Biochemist: This site offers a protein strand with backbone groups to satisfy and a mix of greasy and polar side chains, flanked by loops that carry charges. How does a binder suit all of that at once? The target is a flavin reductase like domain-containing protein from Gammaproteobacteria, and the binder is a nanobody.

The target sequence: MYLLLGYSSISRMLQTSLGLKYMIDQSTIDLRKAFGNFATGITVITTVDNIGSPQGITVNSFSTVSLKPPLISWCIGREAKLFNLFKKTEYFAVNILSNNQRSVSELFASSKENKFSEQKWYHGAKNLPLLDNCACQFLCSTEHRYPGGDHLILIGRVMQINDNGYLPLIYHGGNYQELK

The starting nanobody: EVQLVESGGGLVQPGGSLRLSCAASGFTFSQYAMYWVRQAPGKGLEWVATILARGDFTYYVDSVKGRFTISRDNAKKSLYLQMNSLRAEDTAVYYCARNLDPNTVILSNVLYGLYRGQGTLVTVSS

This is the structural model for those sequences.
């Protein structure tokens, strides 16, 4: 998942901690660092599982696609715990996190259980879990799924918008930032 | 008190036209996305069209695209639905609606948290 991107200290360690290996024999391009140059918002994508329990995952791959029809995109890694759930879900919500929700971002990026017991949330249309205090939310039906290498690209058709207008949480270079 | 009062319904032949109106009062009309929804006999509510608060974007259920036009006049606090090329399946009670929450916009057949008027009957029959 992209939100675990940060500077790879392994690359620097390989260059400096190897005594007779001070030679740099290959390029040290760090792909996650390079991708991290593009600043993004942070979202938690939520849905319900087959027994009606709320599930959610933090991603920074959200993008807008179209105004008419209203379409958005986001990506889930094929090795993510919730991959099979999102591979089949008919509906999902995009919860754009506000600048005060860094801890929410970290929680839904983690492997912790019972994530929804630690956050205020409620059910919206189609029983979709909606996190409280988000900057903006899109309730979507799944329109398309496309392969994207080690990820699946999901296109959502926006059914409903809740726009609170709060300042968003920002992610750049593997670090959280705040807008003022 | 919030009020939405629909008018302009009636009996019309297939292929005909009607223009529905909705007079709004008791709230800041220009802050809300507005909707037309309808209920055919024996059926549930169906989303027909959405117009955003500024009037700059409109969205329609597929069955009415190209035939119906939603519009608004924020100065007059009025919402309209021009219905052309009417078909028998358009027979329904039509409701003017807004969201309970001004921060919410509905863009498809997901009817959640709506306040609606009393409705106006449209009958399309030979």
């Amino acid at each position: 998942m992209y939100l675990l991107l940060g500077y790879s200290s392994i690359s620097r360690m390989l260059q400096t901690s190897l005594g007779l290996k001070y030679m740099i024999d290959q390029s040290t391009i760090d792909l996650r660092k390079a991708f991290g140059n593009f600043a993004t918002g942070i979202t938690v994508i939520t849905t319900v599982d087959n027994i009606g329990s709320p599930q959610g995952i933090t991603v920074n791959s959200f993008s807008t696609v179209s105004l008419k029809p209203p379409l958005i995109s986001w990506c889930i890694g094929r090795e993510a715990k919730l991959f099979n759930l999102f591979k089949k879900t008919e509906y999902f919500a995009v919860n754009i996190l506000s600048n005060n929700q860094r801890s929410v971002s970290e929680l839904f990026a983690s492997s912790k259980e019972n994530k929804f017991s630690e956050q205020k949330w409620y059910h919206g249309a189609k029983n979709l879990p909606l996190l409280d205090n988000c900057a903006c939310q899109f309730l979507c039906s799944t329109e398309h799924r496309y392969p994207g290498g080690d990820h699946l690209i999901l296109i959502g058709r926006v059914m409903q918008i809740n726009d609170n207008g709060y300042l968003p949480l920002i992610y750049h270079g593997g670090n959280y930032q705040e807008l003022k | 008190e919030v009020q939405l009062v629909e008018s302009g319904g009636g009996l019309v032949q297939p292929g005909g036209s009607l223009r529905l109106s909705c007079a709004a009062s008791g709230f800041t009309f220009s802050q809300y996305a507005m909707y037309w929804v309808r209920q055919a006999p024996g059926k549930g509510l169906e989303w027909v069209a959405t117009i955003l608060a500024r009037g700059d974007f409109t969205y329609y259920v597929d069955s009415v695209k190209g035939r119906f036009t939603i519009s608004r006049d924020n100065a007059k606090k009025s919402l309209y639905l021009q219905m052309n090329s009417l078909r028998a399946e358009d027979t329904a009670v039509y409701y003017c609606a807004r969201n309970l929450d001004p921060n919410t916009v509905i863009l498809s057949n997901v009817l959640y948290g709506l306040y609606r008027g009393q409705g106006t009957l449209v009958t399309v029959s030979s």

Structural biologist: The structures here are models, so every effect on binding is predicted rather than measured. Numbering is sequential along each chain, with no antibody scheme. At the start, the binder's CDR3 runs along that strand, with N103, V105 and L107 making backbone hydrogen bonds to target D163, I161 and M159. In CDR2, F57 and Y59 meet the target loop around L67 and P70. Each trial mutates the best design so far, the template.

Biochemist: What happens with V to M at position 105 and S to W at position 108, both in CDR3?

Structural biologist: Computed binding goes down sharply. V105 pairs with the backbone of target I161 and S108 rests against target M159, but the variant has no reliable pose. Added bulk may disturb the strand pairing, though neither mutation can be singled out.

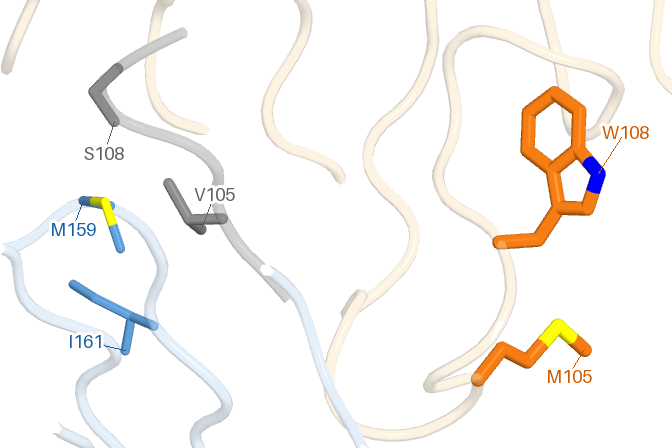
V to M at position 105 and S to W at position 108, overlaid on the template's pose near M159 and I161, with old side chains gray, new ones orange and target residues blue. Here and below, any dashes link polar atoms that lie close in one sampled model; a bond that most other predictions lack is treated as absent in the text.

Biochemist: And I to F at position 106, in the same loop?

Structural biologist: It comes out far behind in the prediction. I106 only grazes target M159 and Q160, yet with phenylalanine the binder cannot be placed with confidence. A rigid ring may not fit there.

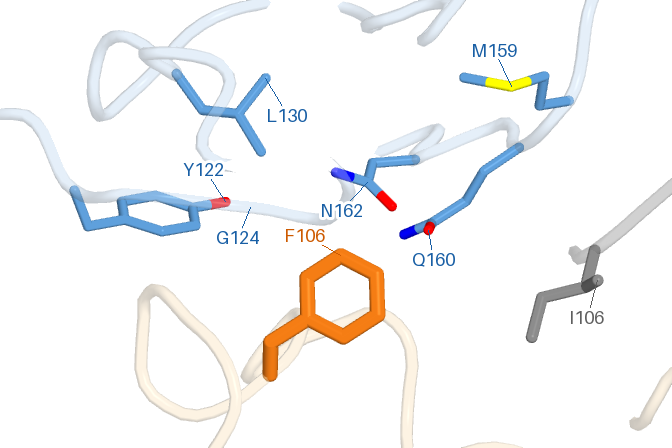
I to F at position 106, overlaid on the template's pose near target Y122, M159 and Q160.

Biochemist: What about its neighbor, L to E at position 107?

Structural biologist: Computed binding goes far down. L107 nestles among target P70, V158 and I161 while its backbone bonds to M159. The variant has no dependable pose, probably because a carboxylate is costly to strip of water in such a nonpolar patch.

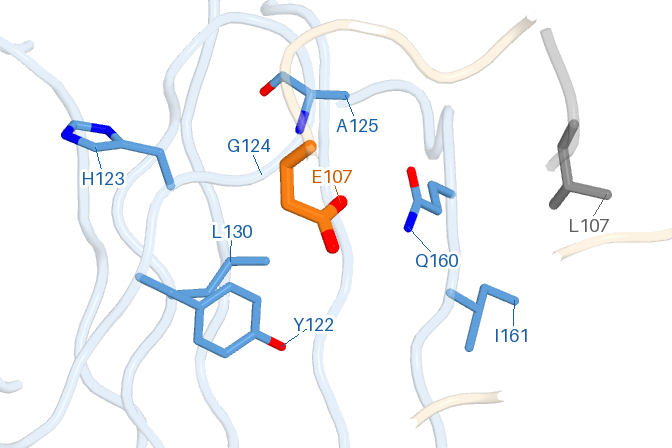
L to E at position 107, overlaid on the template's pose with target A125, L130 and I161.

Biochemist: How does V to F at position 105 fare?

Structural biologist: This trial also lands far behind in the prediction. Valine's backbone bonds to target I161, and with phenylalanine no clear binding mode emerges. Branched valine favors an extended strand, and a larger side chain may crowd that arrangement.

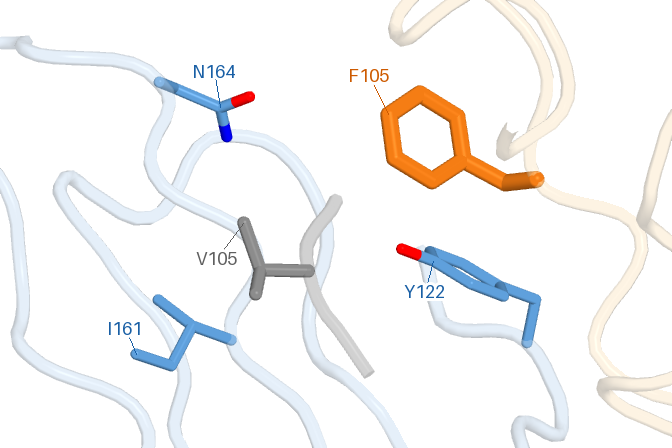
V to F at position 105, overlaid on the template's pose near target Y122, I161 and N164.

Biochemist: Further along CDR3, what does Y to G at position 112 do?

Structural biologist: It sends computed binding steeply down. Y112 just brushes target H123 and Q160, so its contacts do not explain why the pose becomes uncertain. Glycine may leave the loop too flexible. The starting design remains the template.

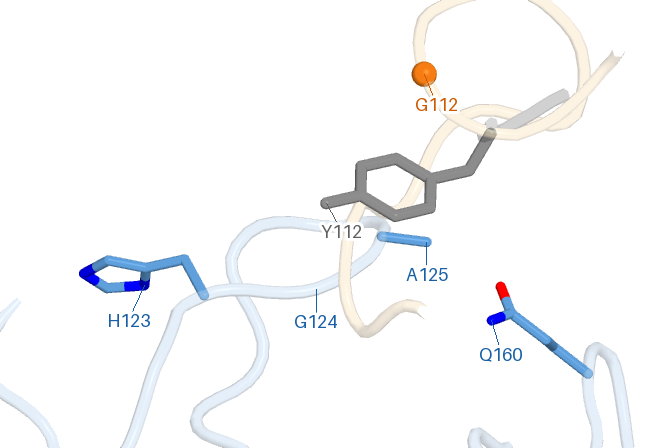
Y to G at position 112, overlaid on the template's pose near target H123, A125 and Q160.

Biochemist: What about N to R at position 103, also in CDR3?

Structural biologist: Computed binding goes up, and R103 joins the template. Asparagine lies against target D163 and bonds to its backbone. Arginine keeps the backbone bond and adds a hydrogen bond to target N164. Its positive charge may also suit the acidic D163.

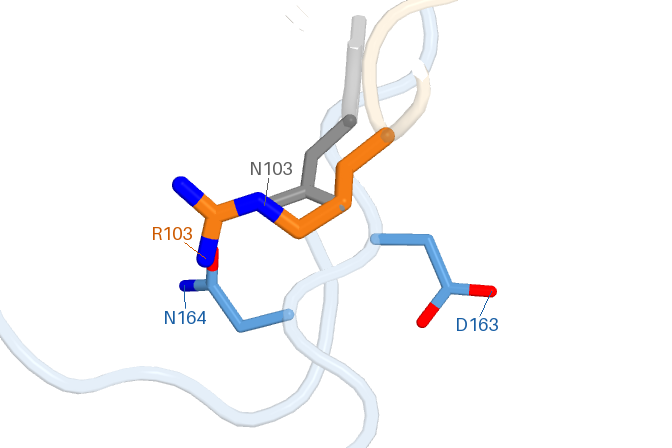
N to R at position 103, with target D163 and N164.

Biochemist: Suppose R to N at position 103 comes with Y to L at position 112?

Structural biologist: The pair comes out far behind in the prediction. Arginine's bond to target N164 is gone, and no trustworthy pose remains. The starting design has a defined pose with N103, so leucine probably contributes, but its share of the drop is unclear.

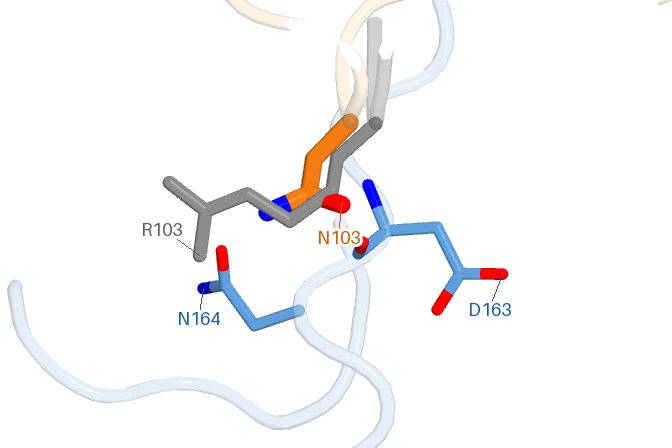
R to N at position 103, with target D163 and N164.

Biochemist: And S to A at position 108 with G to N at position 113, both in CDR3?

Structural biologist: Together they come out ahead in the prediction, and both carry forward. Like serine in the template, alanine touches target M159 and bonds to its backbone. Position 113 has no lasting target contact before or after. A methyl group may suit methionine better than a hydroxyl does, or replacing glycine may steady the loop; this trial cannot separate them.

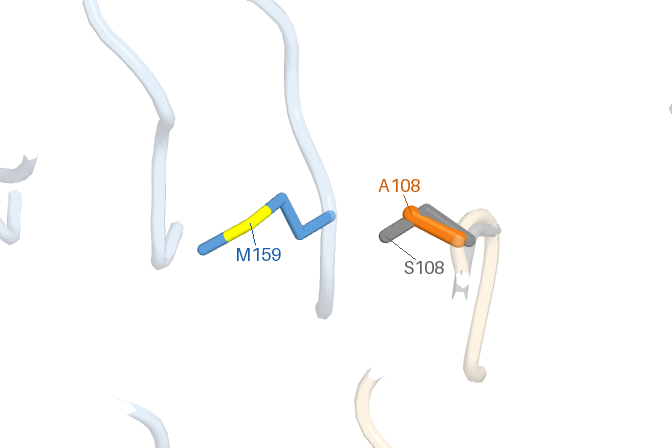
S to A at position 108, with target M159.

Biochemist: What does Y to Q at position 112 give?

Structural biologist: Computed binding goes up, so Q112 enters the template. Both residues only skim target Q160, which leaves the gain unexplained by contacts. The effect may lie in the loop's own shape or solvation.

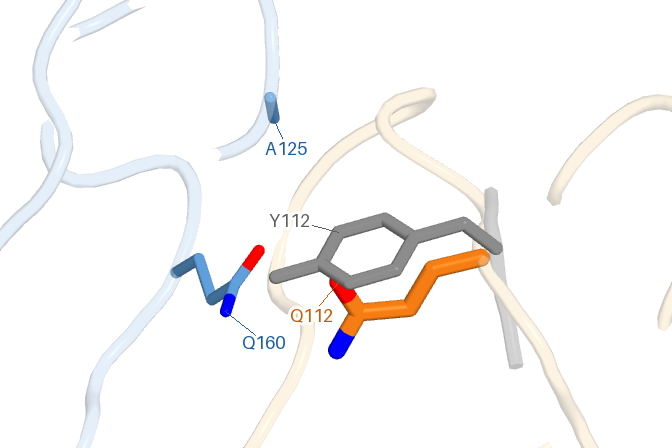
Y to Q at position 112, with target A125 and Q160.

Biochemist: Over in CDR2, how about L to F at position 52?

Structural biologist: That comes out ahead in the prediction, and the template takes on F52. Leucine has no consistent target contact, whereas phenylalanine just reaches target I161. Meanwhile, binder Y59 replaces F57 against target K68. The ring may help by adjusting nearby packing, since its own contact is so light.

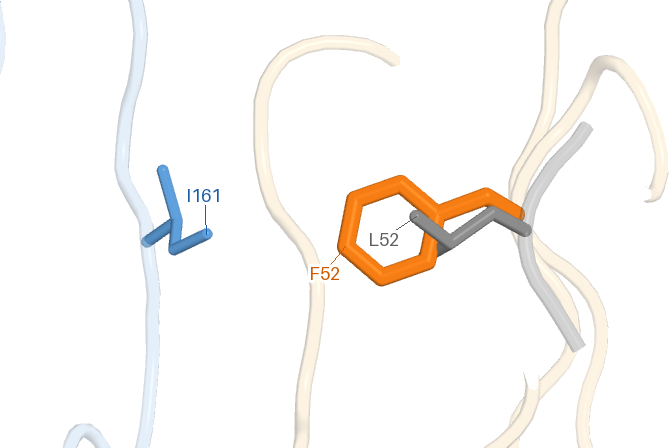
L to F at position 52, with target I161.

Biochemist: Back in CDR3, what follows from R to Y at position 103?

Structural biologist: Computed binding goes down by a wide margin. Tyrosine retains the backbone bond to target D163 but loses the hydrogen bond to N164. It also replaces a flexible, positive side chain with a stiff, neutral ring, which may suit the surroundings of an aspartate poorly.

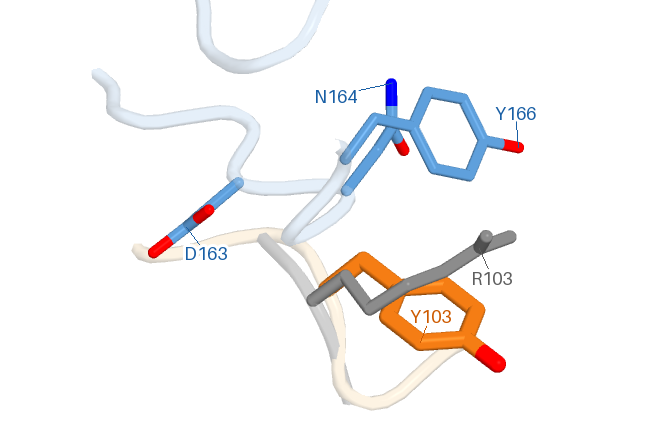
R to Y at position 103, with target D163, N164 and Y166.

Biochemist: What about I to W at position 106 together with V to I at position 110?

Structural biologist: That variant comes out behind in the prediction. Where I106 only grazes target M159, tryptophan lies against Q160, and I110 keeps valine's contacts with target A125 and M159. However, binder L107 loses touch with target I161. Extra bulk from either mutation may shift the loop.

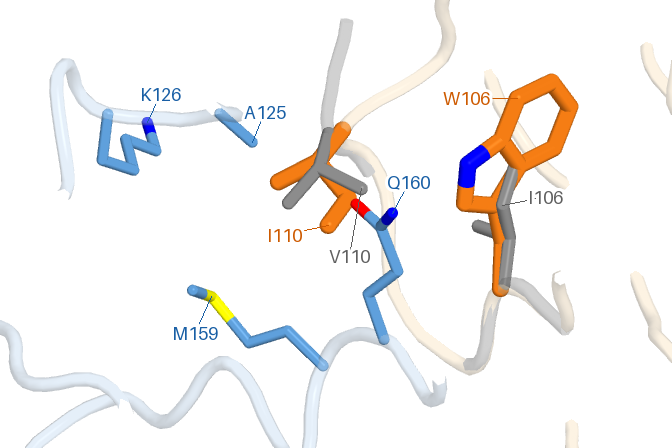
I to W at position 106 and V to I at position 110, with target A125, M159 and Q160.

Biochemist: How does T to R at position 104, in CDR3, compare?

Structural biologist: Computed binding is about level, so T104 stays. Threonine leans on target Q160 and hydrogen bonds to N162, while arginine bonds to target Y122 and leans on N162. The exchange appears to be roughly even.

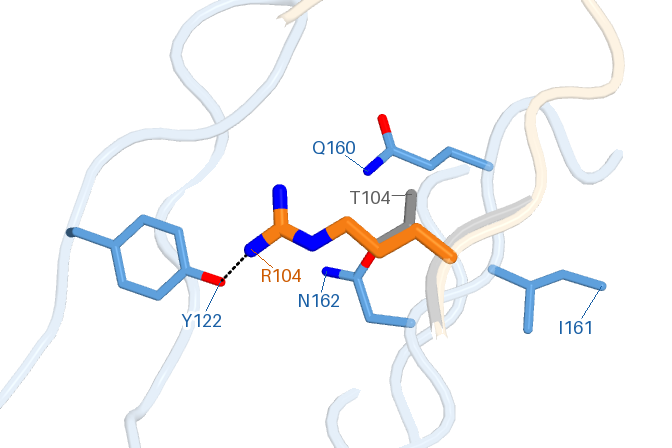
T to R at position 104, with target Y122, Q160 and N162.

Biochemist: And T to V at position 58, in CDR2?

Structural biologist: The prediction hardly moves, and the template stands. Threonine's faint contact with target K68 disappears, as does binder Y59's contact with that lysine. This suggests that touching K68 contributes little.

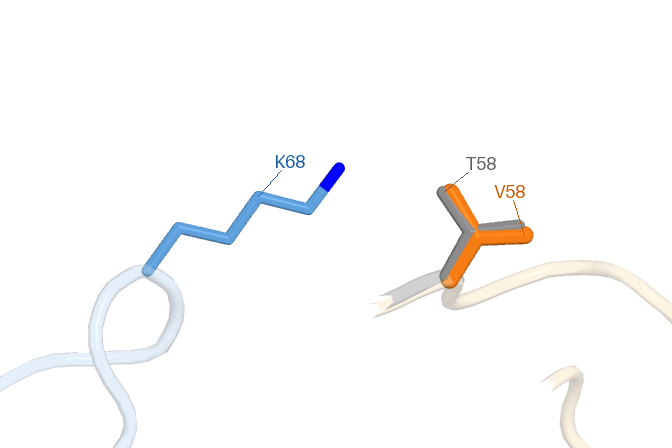
T to V at position 58, with target K68.

Biochemist: What happens with R to K at position 103?

Structural biologist: The two roughly tie in the prediction, and arginine stays. Lysine keeps the backbone bond to target D163 without bonding to N164. That hydrogen bond therefore seems dispensable, and a flexible, positive side chain better explains why asparagine and tyrosine trail.

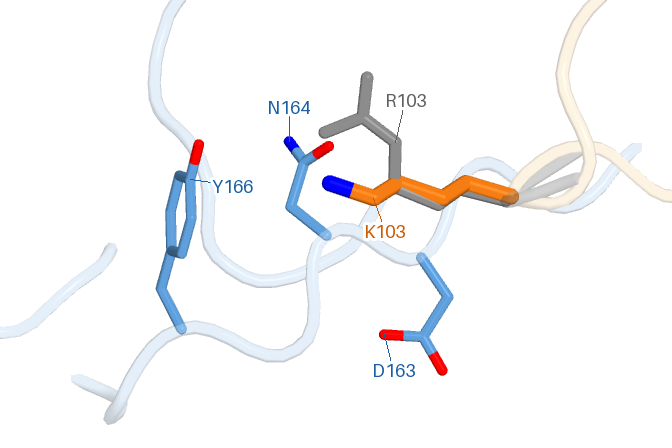
R to K at position 103, with target D163, N164 and Y166.

Biochemist: And L to K at position 107?

Structural biologist: Computed binding goes down heavily. In this template, leucine contacts target P70, V158, M159 and I161; with lysine, the model settles on no convincing pose. Both charges now fare poorly here, which points to a need for nonpolar packing.

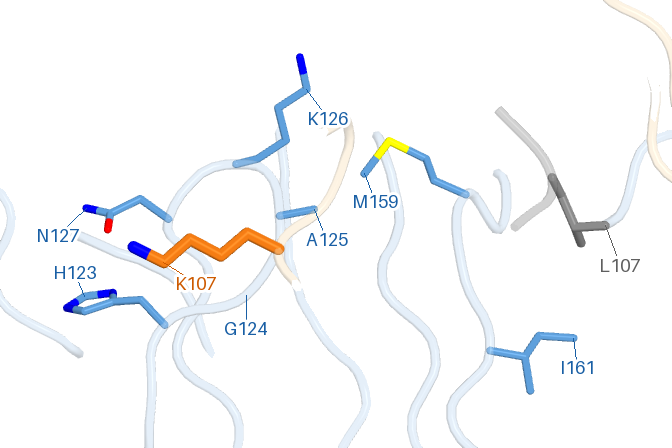
L to K at position 107, overlaid on the template's pose with target A125, M159 and I161.

Biochemist: What does T to I at position 104 do?

Structural biologist: It leaves computed binding essentially unchanged, and the template keeps threonine. Isoleucine still rests against target Q160 but lacks the hydroxyl that bonds to N162, so that bond does not appear essential.

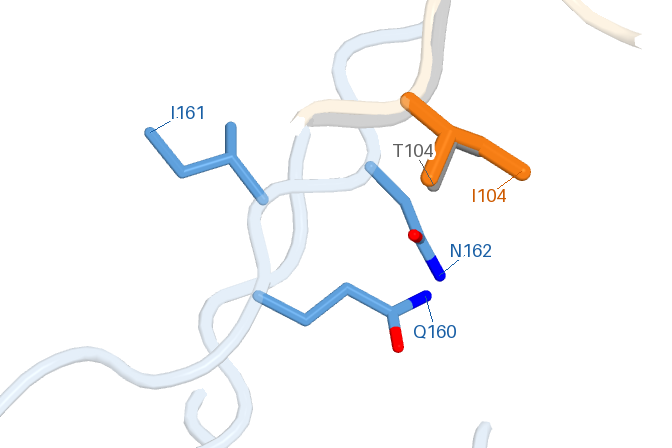
T to I at position 104, with target Q160, I161 and N162.

Biochemist: How about Q to P at position 112?

Structural biologist: It comes out neither ahead nor behind in the prediction, so Q112 stays. The light touch on target Q160 vanishes, while binder I106 now meets that residue. Position 112 seems to need no direct target contact.

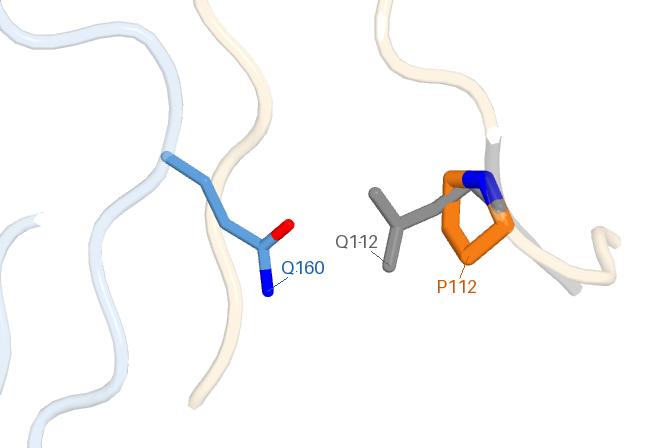
Q to P at position 112, with target Q160.

Biochemist: Which design is best overall?

Structural biologist: The current template, which comes out far ahead of the start in the prediction and has a confidently modeled interface. It carries L to F at position 52, N to R at position 103, S to A at position 108, Y to Q at position 112 and G to N at position 113.

Its sequence: EVQLVESGGGLVQPGGSLRLSCAASGFTFSQYAMYWVRQAPGKGLEWVATIFARGDFTYYVDSVKGRFTISRDNAKKSLYLQMNSLRAEDTAVYYCARNLDPRTVILANVLQNLYRGQGTLVTVSS

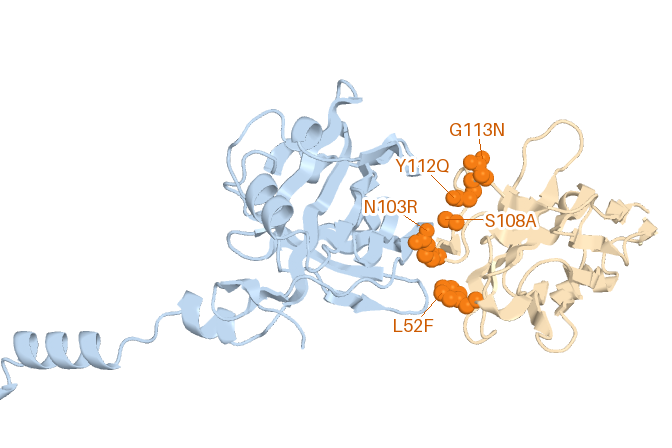
The whole final complex, with the target pale blue, the binder pale orange and side chains that differ from the start as orange spheres.

Biochemist: So what does this target want from a binder?

Structural biologist: The predictions favor a CDR3 that pairs its backbone with target M159, I161 and D163 through binder positions 103, 105, 107 and 108. They favor leucine at 107 for the hydrophobic patch, arginine or lysine at 103 beside the aspartate, and compact valine at 105. Binder V110 covers target A125 and M159, while F57 and Y59 hold the loop around target L67.

Elsewhere in the binder, they prefer phenylalanine at 52, glutamine or proline at 112, and A108 with N113, judged only as a pair. Position 104 accepts threonine, arginine or isoleucine, and 58 accepts threonine or valine. They argue against a charge at 107, aromatic rings at 103, 105 or 106, and glycine or probably leucine at 112.